# Minibinder mutations against a Verrucomicrobiota glutaredoxin domain

The starting design was a 74-residue minibinder that lay with its first helix across the target, a glutaredoxin domain-containing protein from Verrucomicrobiota (the sequence may cover just one domain). All structures and effects described here came from computational prediction, and none was measured.

Target: MYFYRPAEREAHTSGLVDVEMRVVLPLFMSSQLTLYSRAMCSWCIDAKDFLQSRGYKFTEIDVGRNRAAYEEMKEISDQSYVPTLVAGEEVLANFDVEQLEKFLDEHRIEP

Starting binder: VNKLSSKAARKRVERGLNALLTGMEYGEFDEEIAMEFSAEELEAMIELLESMPGFSPEEVERARAVFEEIIRRQ

This is the structural model for those sequences.
Amino acid sequence: MYFYRPAEREAHTSGLVDVEMRVVLPLFMSSQLTLYSRAMCSWCIDAKDFLQSRGYKFTEIDVGRNRAAYEEMKEISDQSYVPTLVAGEEVLANFDVEQLEKFLDEHRIEP
Amino acid sequence: VNKLSSKAARKRVERGLNALLTGMEYGEFDEEIAMEFSAEELEAMIELLESMPGFSPEEVERARAVFEEIIRRQ
């Protein structure tokens, strides 16, 4: 009985050539929600509670603990207030729960 | 009742403080945001910061010094 080590060379292709992945993924593929937040932020807590209670799936990023994420949020939204929500190409910044609910309804973003 | 407008003012102050604190975590201070607030509002941010758990006295004093400098410029 013998075996090859063919998969180790193929593991190098696990990088999924960045260029090809960016080309294959359409602009409107992601309806994923990213919530930029920080600790000690009551508005951020309210937004998270709303999304969780309604069954939305989202990624929460603490901009107080991740400088790259903070710079990313500023670049995407052109401002530095939290909370900031990104849904595909749509951005909602500096919002309360009422504005969050309207935003989700207007863009037909569902759990 | 004056408390309704005071409640909205407190939310405005909290939002501004959170934005400024986030930049300050990385040694940055967004003066453009700070200048959106009156001296009275900036004073309220200092009071709010002093009431928050999780900050050392040294952290509070550093933030206070920055806020007081901005207030003095106004």
């Amino acid at each position: 009985m013998y075996f090859y080590r063919p998969a180790e060379r193929e593991a190098h292709t696990s990088g999924l050539v960045d260029v090809e992945m960016r080309v294959v993924l359409p602009l409107f593929m992601s309806s994923q929600l990213t919530l930029y937040s920080r600790a000690m932020c009551s508005w951020c807590i309210d937004a998270k509670d709303f999304l969780q209670s309604r069954g939305y799936k989202f990624t929460e990023i603490d901009v107080g603990r991740n400088r790259a994420a903070y710079e990313e949020m500023k670049e995407i939204s052109d401002q530095s207030y939290v909370p900031t929500l990104v849904a595909g190409e749509e951005v909602l910044a500096n919002f309360d729960v009422e504005q969050l609910e309207k935003f989700l309804d207007e863009h037909r973003i569902e759990p | 009742v004056n408390k309704l407008s005071s409640k909205a003012a407190r939310k405005r102050v909290e939002r501004g403080l959170n934005a400024l604190l986030t930049g300050m975590e990385y040694g940055e201070f967004d003066e453009e945001i700070a200048m959106e607030f009156s001296a009275e509002e900036l004073e309220a941010m200092i009071e709010l910061l002093e009431s928050m758990p999780g900050f050392s006295p040294e952290e509070v004093e550093r933030a206070r010094a920055v806020f007081e400098e901005i207030i003095r410029r106004q």

At one end of the interface, binder K11, E14 and R15 met target S42, W43, Y81 and N94. In the middle, binder N18, A19, T22 and E25 faced target R38, C41, V63, Y70 and Y81. Farther along, binder Y26 lay against the target's V63–R67 stretch, and binder E28 paired with target R67 and K74. Binder E36 reached target Y81 from helix 2, while binder M52 and P53 rested on target M40.

Every mutation was made in the binder, on the best design so far, called the baseline.

## M24→I

M24, in helix 1, had no consistent contact with the target. Predicted binding strength for the M24→I mutant seemed level with the baseline, which was kept. Isoleucine made no lasting contact either, although binder N18 lost its packing on target R38. The position probably lay too far from the target for a hydrophobic swap to matter.

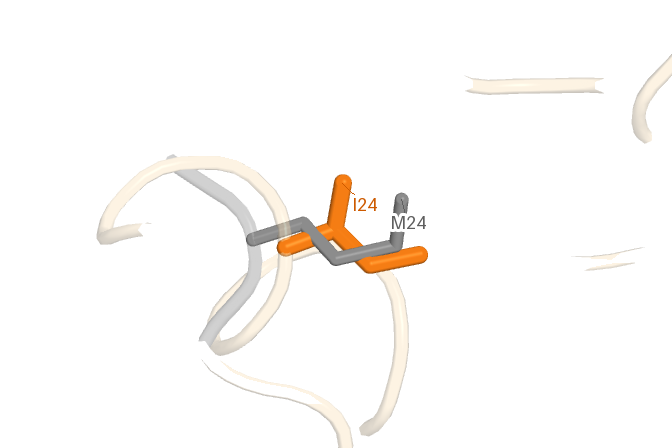
M24→I, with no target residue near enough to draw; close-ups show the old side chain in gray, the new one in orange and target residues in blue. In every panel, a dashed line is a polar contact in that particular model; the text goes by what most predictions agree on, which may be fewer bonds.

## I33→E

I33, in helix 2, only grazed target S80 and Y81. I33→E was expected to weaken the complex, and it was dropped. The mutant could not be placed reliably on the target, so its contacts were unknown. A carboxylate may have been a poor substitute for a hydrocarbon beside the tyrosine ring.

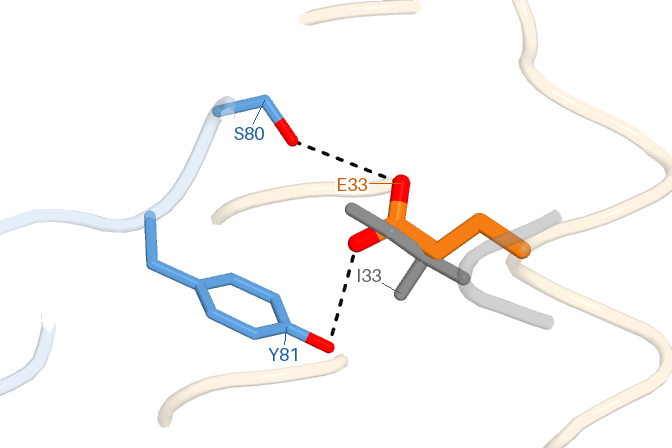
I33→E near target S80 and Y81.

## L21→F

L21, in helix 1, brushed target R38. With L21→F, modelled binding stayed about where it was, and leucine was retained. The phenylalanine packed against R38, as aromatic rings often do with arginine, but the added contact apparently contributed little.

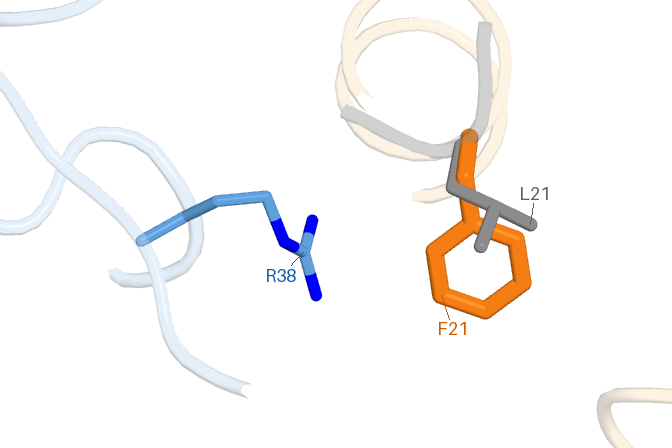
L21→F beside target R38.

## Y26→Q

Y26, in helix 1, hydrogen-bonded to the target backbone from V63 through R67 and packed against V63, G64, R67 and Y70. Predicted binding for Y26→Q came out lower than for the baseline, so tyrosine stayed. No dependable bound arrangement emerged. Glutamine can form hydrogen bonds, but it likely could not replace a broad, rigid ring that also carries a hydroxyl.

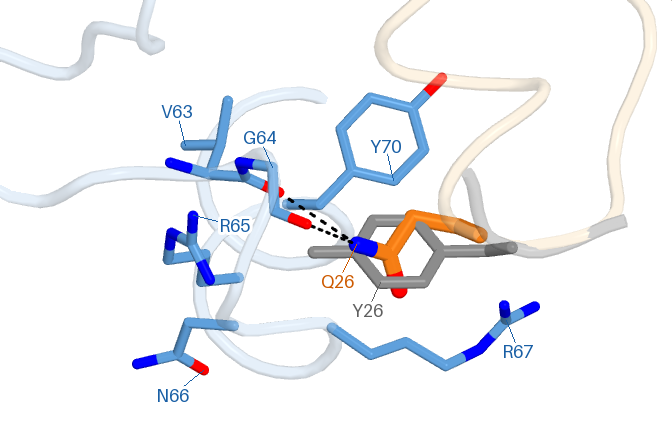
Y26→Q with target V63–R67 and Y70.

## A19→R

A19, in helix 1, sat against target Y81. A19→R was expected to weaken the complex greatly and was discarded. The prediction gave no trustworthy placement of the binder. Where a methyl group already reached the tyrosine, there was probably no room for a long, charged side chain.

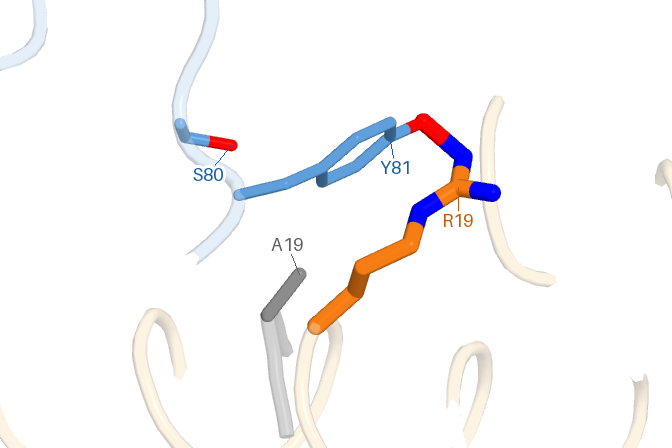
A19→R near target S80 and Y81.

## E36→D

E36, in helix 2, formed a hydrogen bond with target Y81. As for E36→D, computed binding was essentially unchanged, and the baseline stood. The shorter aspartate no longer held any contact with the target, which suggested that this hydrogen bond had been worth little.

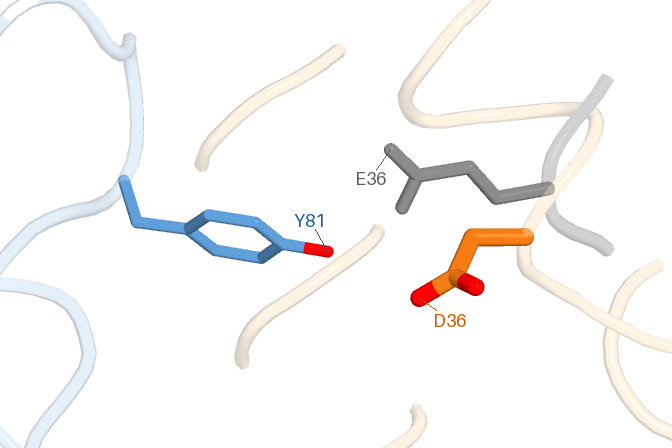
E36→D near target Y81.

## N18→R

N18, midway along helix 1, packed against target R38 and C41. The N18→R mutant was predicted to bind less strongly than the baseline and was set aside. Its position on the target was uncertain. Arginine may have been too large for the site, and it would have brought a positive charge close to target R38.

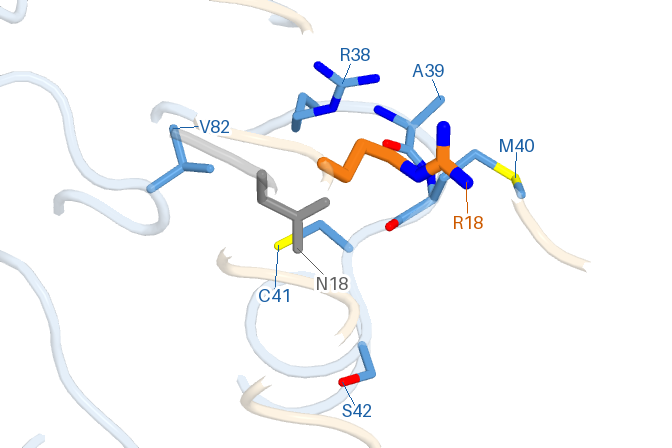
N18→R, overlaid on the earlier design's pose, with target R38–S42 and V82.

## N18→V

This mutant replaced the same asparagine, lying against target R38 and C41, with valine. N18→V was expected to strengthen the complex greatly, and it became the baseline. Valine kept both packing partners. Elsewhere, binder D30 gained a hydrogen bond to target S80, and binder Y26 lost its bond to the backbone of target R67. Together with the arginine result, this suggested a snug site suited to a compact nonpolar group, which avoids the cost of burying a polar amide.

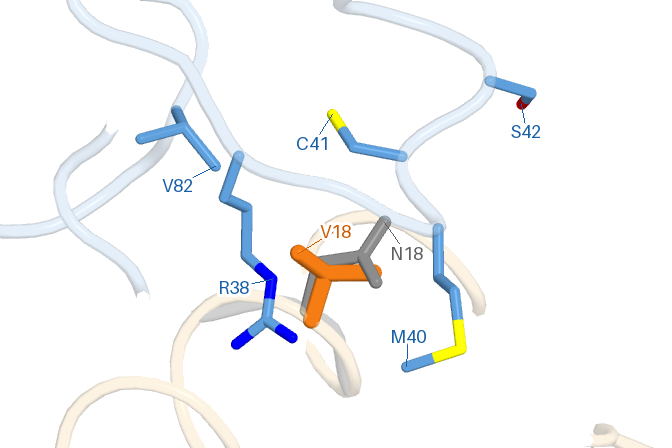
N18→V among target R38, M40, C41, S42 and V82.

## I33→E on the V18 baseline

In this baseline, I33 packed against target Y81. With I33→E, predicted binding got worse, and isoleucine was again retained. The glutamate both packed on Y81 and hydrogen-bonded to it. However, binder D30 lost its bond to target S80, and binder K11 lost a backbone hydrogen bond with target W43 and a salt bridge with target D46. The new polar contact apparently did not make up for these losses and the missing hydrophobic side chain.

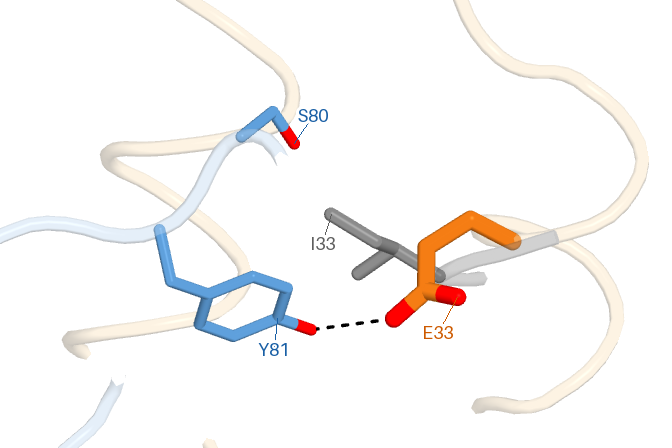
I33→E in the V18 design, beside target S80 and Y81.

## D30→T

D30, in the loop after helix 1, hydrogen-bonded to target S80. Predicted binding strength for D30→T fell far below the baseline, and the mutation was not kept. Threonine made no stable contact with the target. Its hydroxyl probably could not stand in for the carboxylate, and its branched side chain may also have altered the loop.

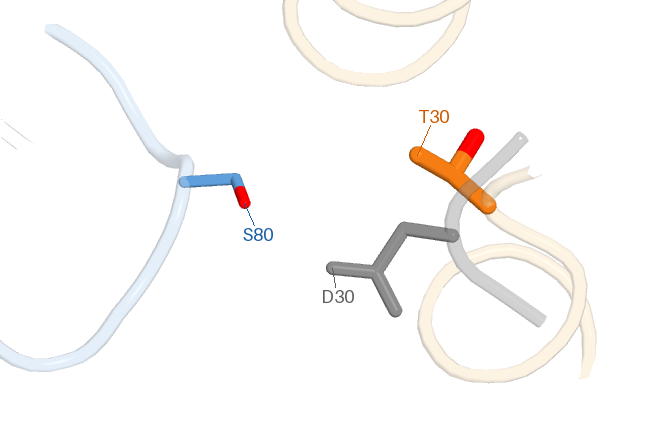
D30→T near target S80.

## T22→Q

T22, in helix 1, hydrogen-bonded to target R38 and packed against V63 and Y70. T22→Q was expected to weaken the complex substantially, so threonine remained. Glutamine preserved those contacts and added packing on R38 and a bond to the V63 backbone, while binder R15 stopped packing on target N94. The contacts alone did not explain so large a drop; the longer side chain may have strained a close fit.

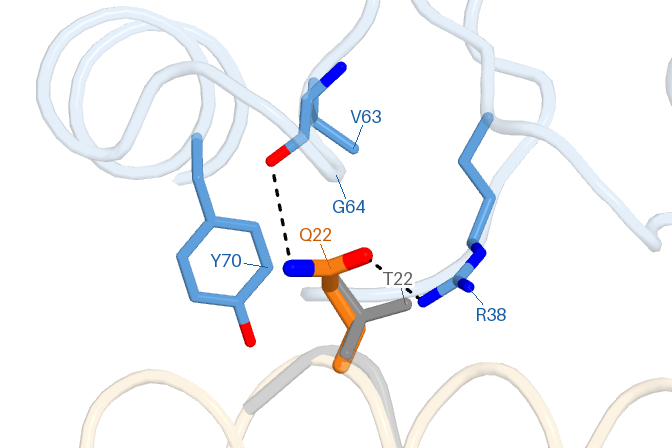
T22→Q among target R38, V63, G64 and Y70.

## E25→D

E25, in helix 1, formed a salt bridge with target R38. For E25→D, modelled binding got worse, and the baseline was unchanged. Aspartate kept the bridge, and binder R15 and Y26 gained bonds to the backbone of target N94 and R67, respectively. However, binder K11 lost its bonds to target W43 and D46, and binder E14 lost its bond to the target S42 backbone. Reaching R38 with a shorter acid may have shifted the helix.

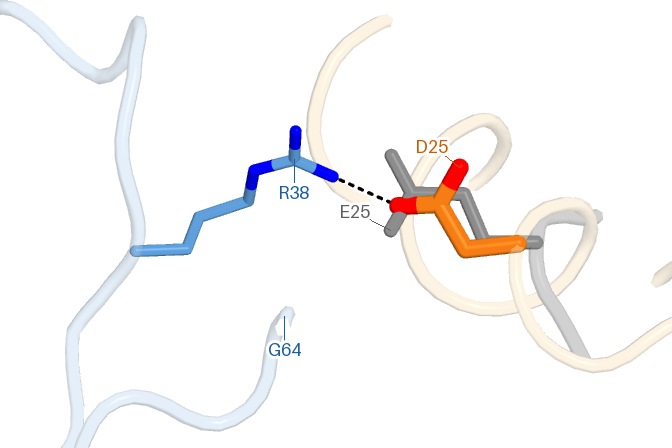
E25→D with target R38 and G64.

## F37→K

F37, in the loop after helix 2, made only glancing contact with target Y81. Predicted binding for F37→K was higher than for the baseline, and this mutant took its place. Lysine also did little more than brush Y81. Elsewhere, binder E14 began to pack on target C41 as binder V18 lost that contact, and binder R15 gained a bond to the backbone of target F95. The local contacts did not explain the gain, which may have come from a small resettling of the interface.

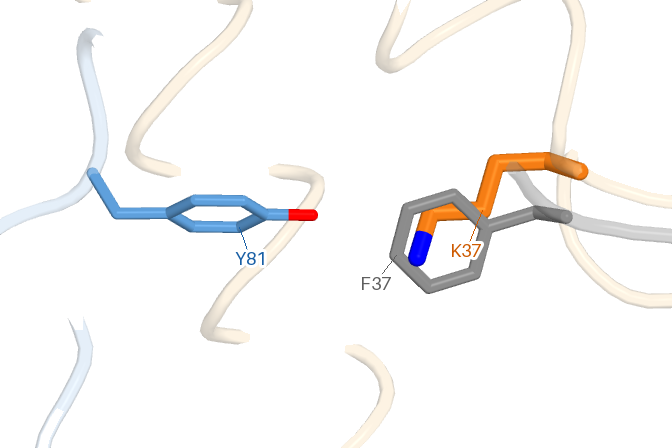
F37→K near target Y81.

## E28→L

E28, in the loop after helix 1, formed salt bridges with target R67 and K74 but also lay near the like-charged E71. E28→L was expected to leave the complex about as strong as before, and it was not adopted. Leucine packed against target R67, Y70 and E71. Binder Y26 gained packing on target N66, and binder R15 lost its bond to target F95. New packing and relief from repulsion probably offset the lost salt bridges.

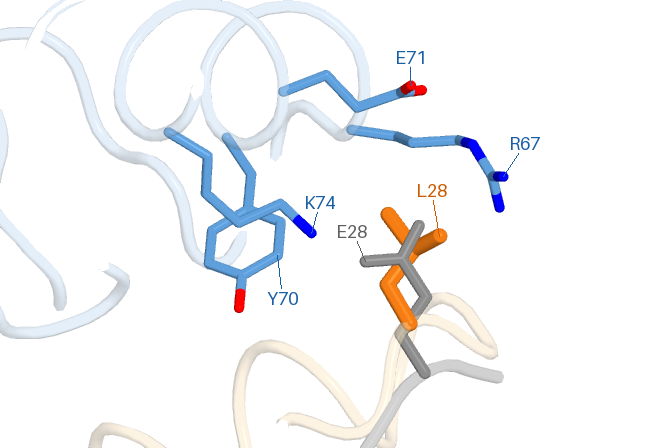
E28→L among target R67, Y70, E71 and K74.

## F55→V

F55, in a binder loop, rested on target M40 in this baseline. With F55→V, computed binding stayed roughly where it was, so phenylalanine was kept. Valine also packed on M40, suggesting that a smaller hydrophobic group was enough there.

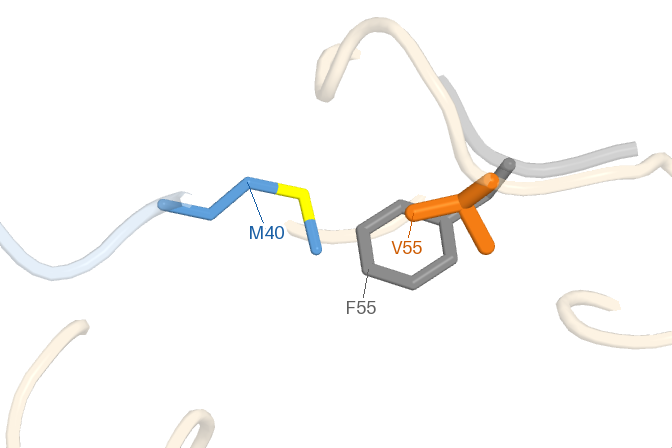
F55→V beside target M40.

## R15→H

R15, in helix 1, packed against target W43, Y81 and N94 and hydrogen-bonded to N94 and the F95 backbone. The R15→H mutant was predicted to bind more strongly and became the baseline. Histidine kept the packing on W43 and Y81 and the bond to N94, and it bonded to the backbone of V82 instead of F95. Binder K11 lost its backbone bond with target W43, and binder T22 its packing on target V63. A compact ring able to donate and accept hydrogen bonds likely suited this aromatic site better than a long, flexible cation.

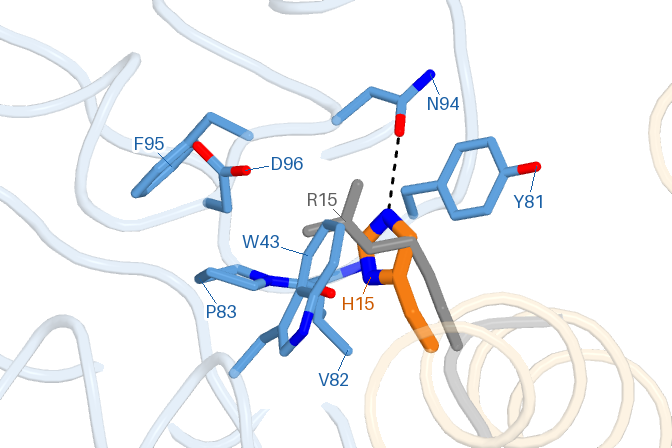
R15→H among target W43, Y81–P83 and N94–D96.

## E14→L

E14, in helix 1, packed against target C41 and S42 and hydrogen-bonded to both the side chain and backbone of S42. E14→L was expected to weaken the complex severely and was rejected. Leucine had no persistent contact with the target. S42 lies at the start of a target helix, where exposed backbone NH groups tend to favor a carboxylate, and a hydrocarbon probably left them without a partner.

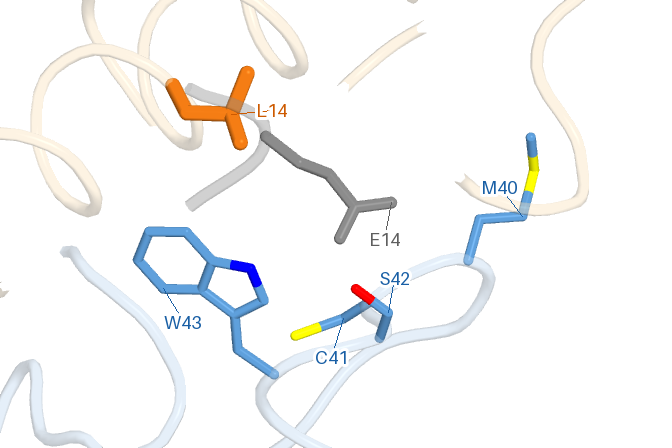
E14→L with target M40, C41, S42 and W43.

## G16→R

G16, in helix 1, lay just within reach of target Y81. As for G16→R, predicted binding got much worse, and glycine stayed. The arginine packed on Y81, but binder K37 lost a hydrogen bond it had made to that tyrosine in the H15 baseline. The added bulk probably crowded the binder residues around Y81.

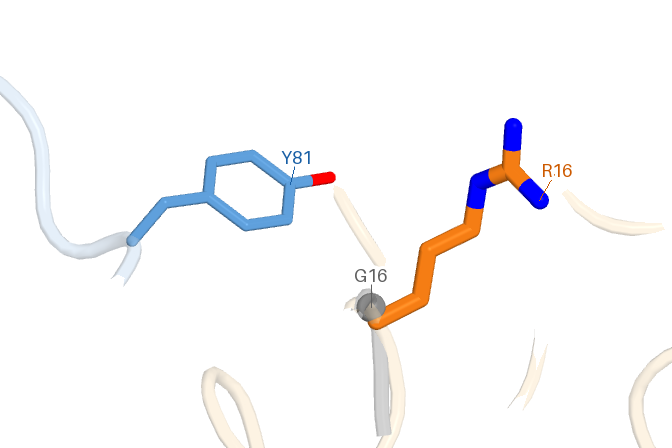
G16→R beside target Y81.

## The final design

The best design overall carried N18→V, F37→K and R15→H. It was predicted to bind far better than the starting design, and its interface was modelled with confidence.

Final binder: VNKLSSKAARKRVEHGLVALLTGMEYGEFDEEIAMEKSAEELEAMIELLESMPGFSPEEVERARAVFEEIIRRQ

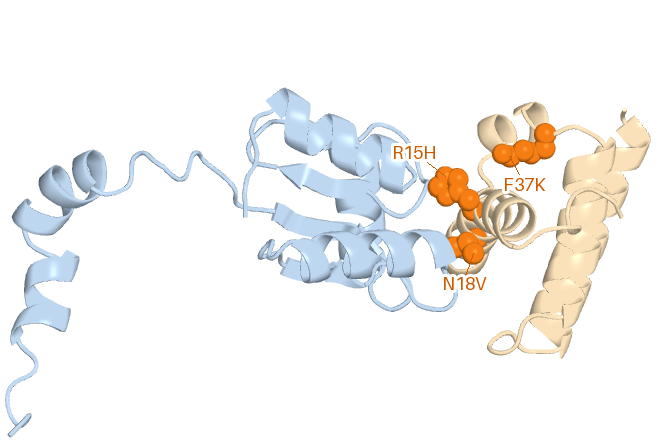
The final complex, with the target in pale blue, the binder in pale orange and the side chains that differ from the start as orange spheres.

## What the target wants from a binder

The predictions favored an interface carried by a closely fitted helix 1. They called for a carboxylate at binder position 14 to meet target S42, histidine at 15 against target W43 and Y81, and a compact hydrophobic residue at 18 on target R38 and C41. Farther along, they preferred threonine at 22 and the full reach of glutamate at 25, both engaging target R38, and tyrosine at 26 against the target's V63–R67 stretch.

Around target S80 and Y81, the models favored small residues at binder positions 16 and 19, aspartate at 30, a hydrophobic side chain at 33 and lysine over phenylalanine at 37. Binder positions 21, 24, 28, 36 and 55 tolerated the single substitution tried at each.

The changes to avoid, by these predictions, were arginine at binder position 16, 18 or 19, glutamine at 22 or 26, glutamate at 33, a shorter acid at 25, and removal of the acid at 14 or 30. Added contacts did not by themselves improve predicted binding; the size and polarity of each side chain appeared to need to match its site.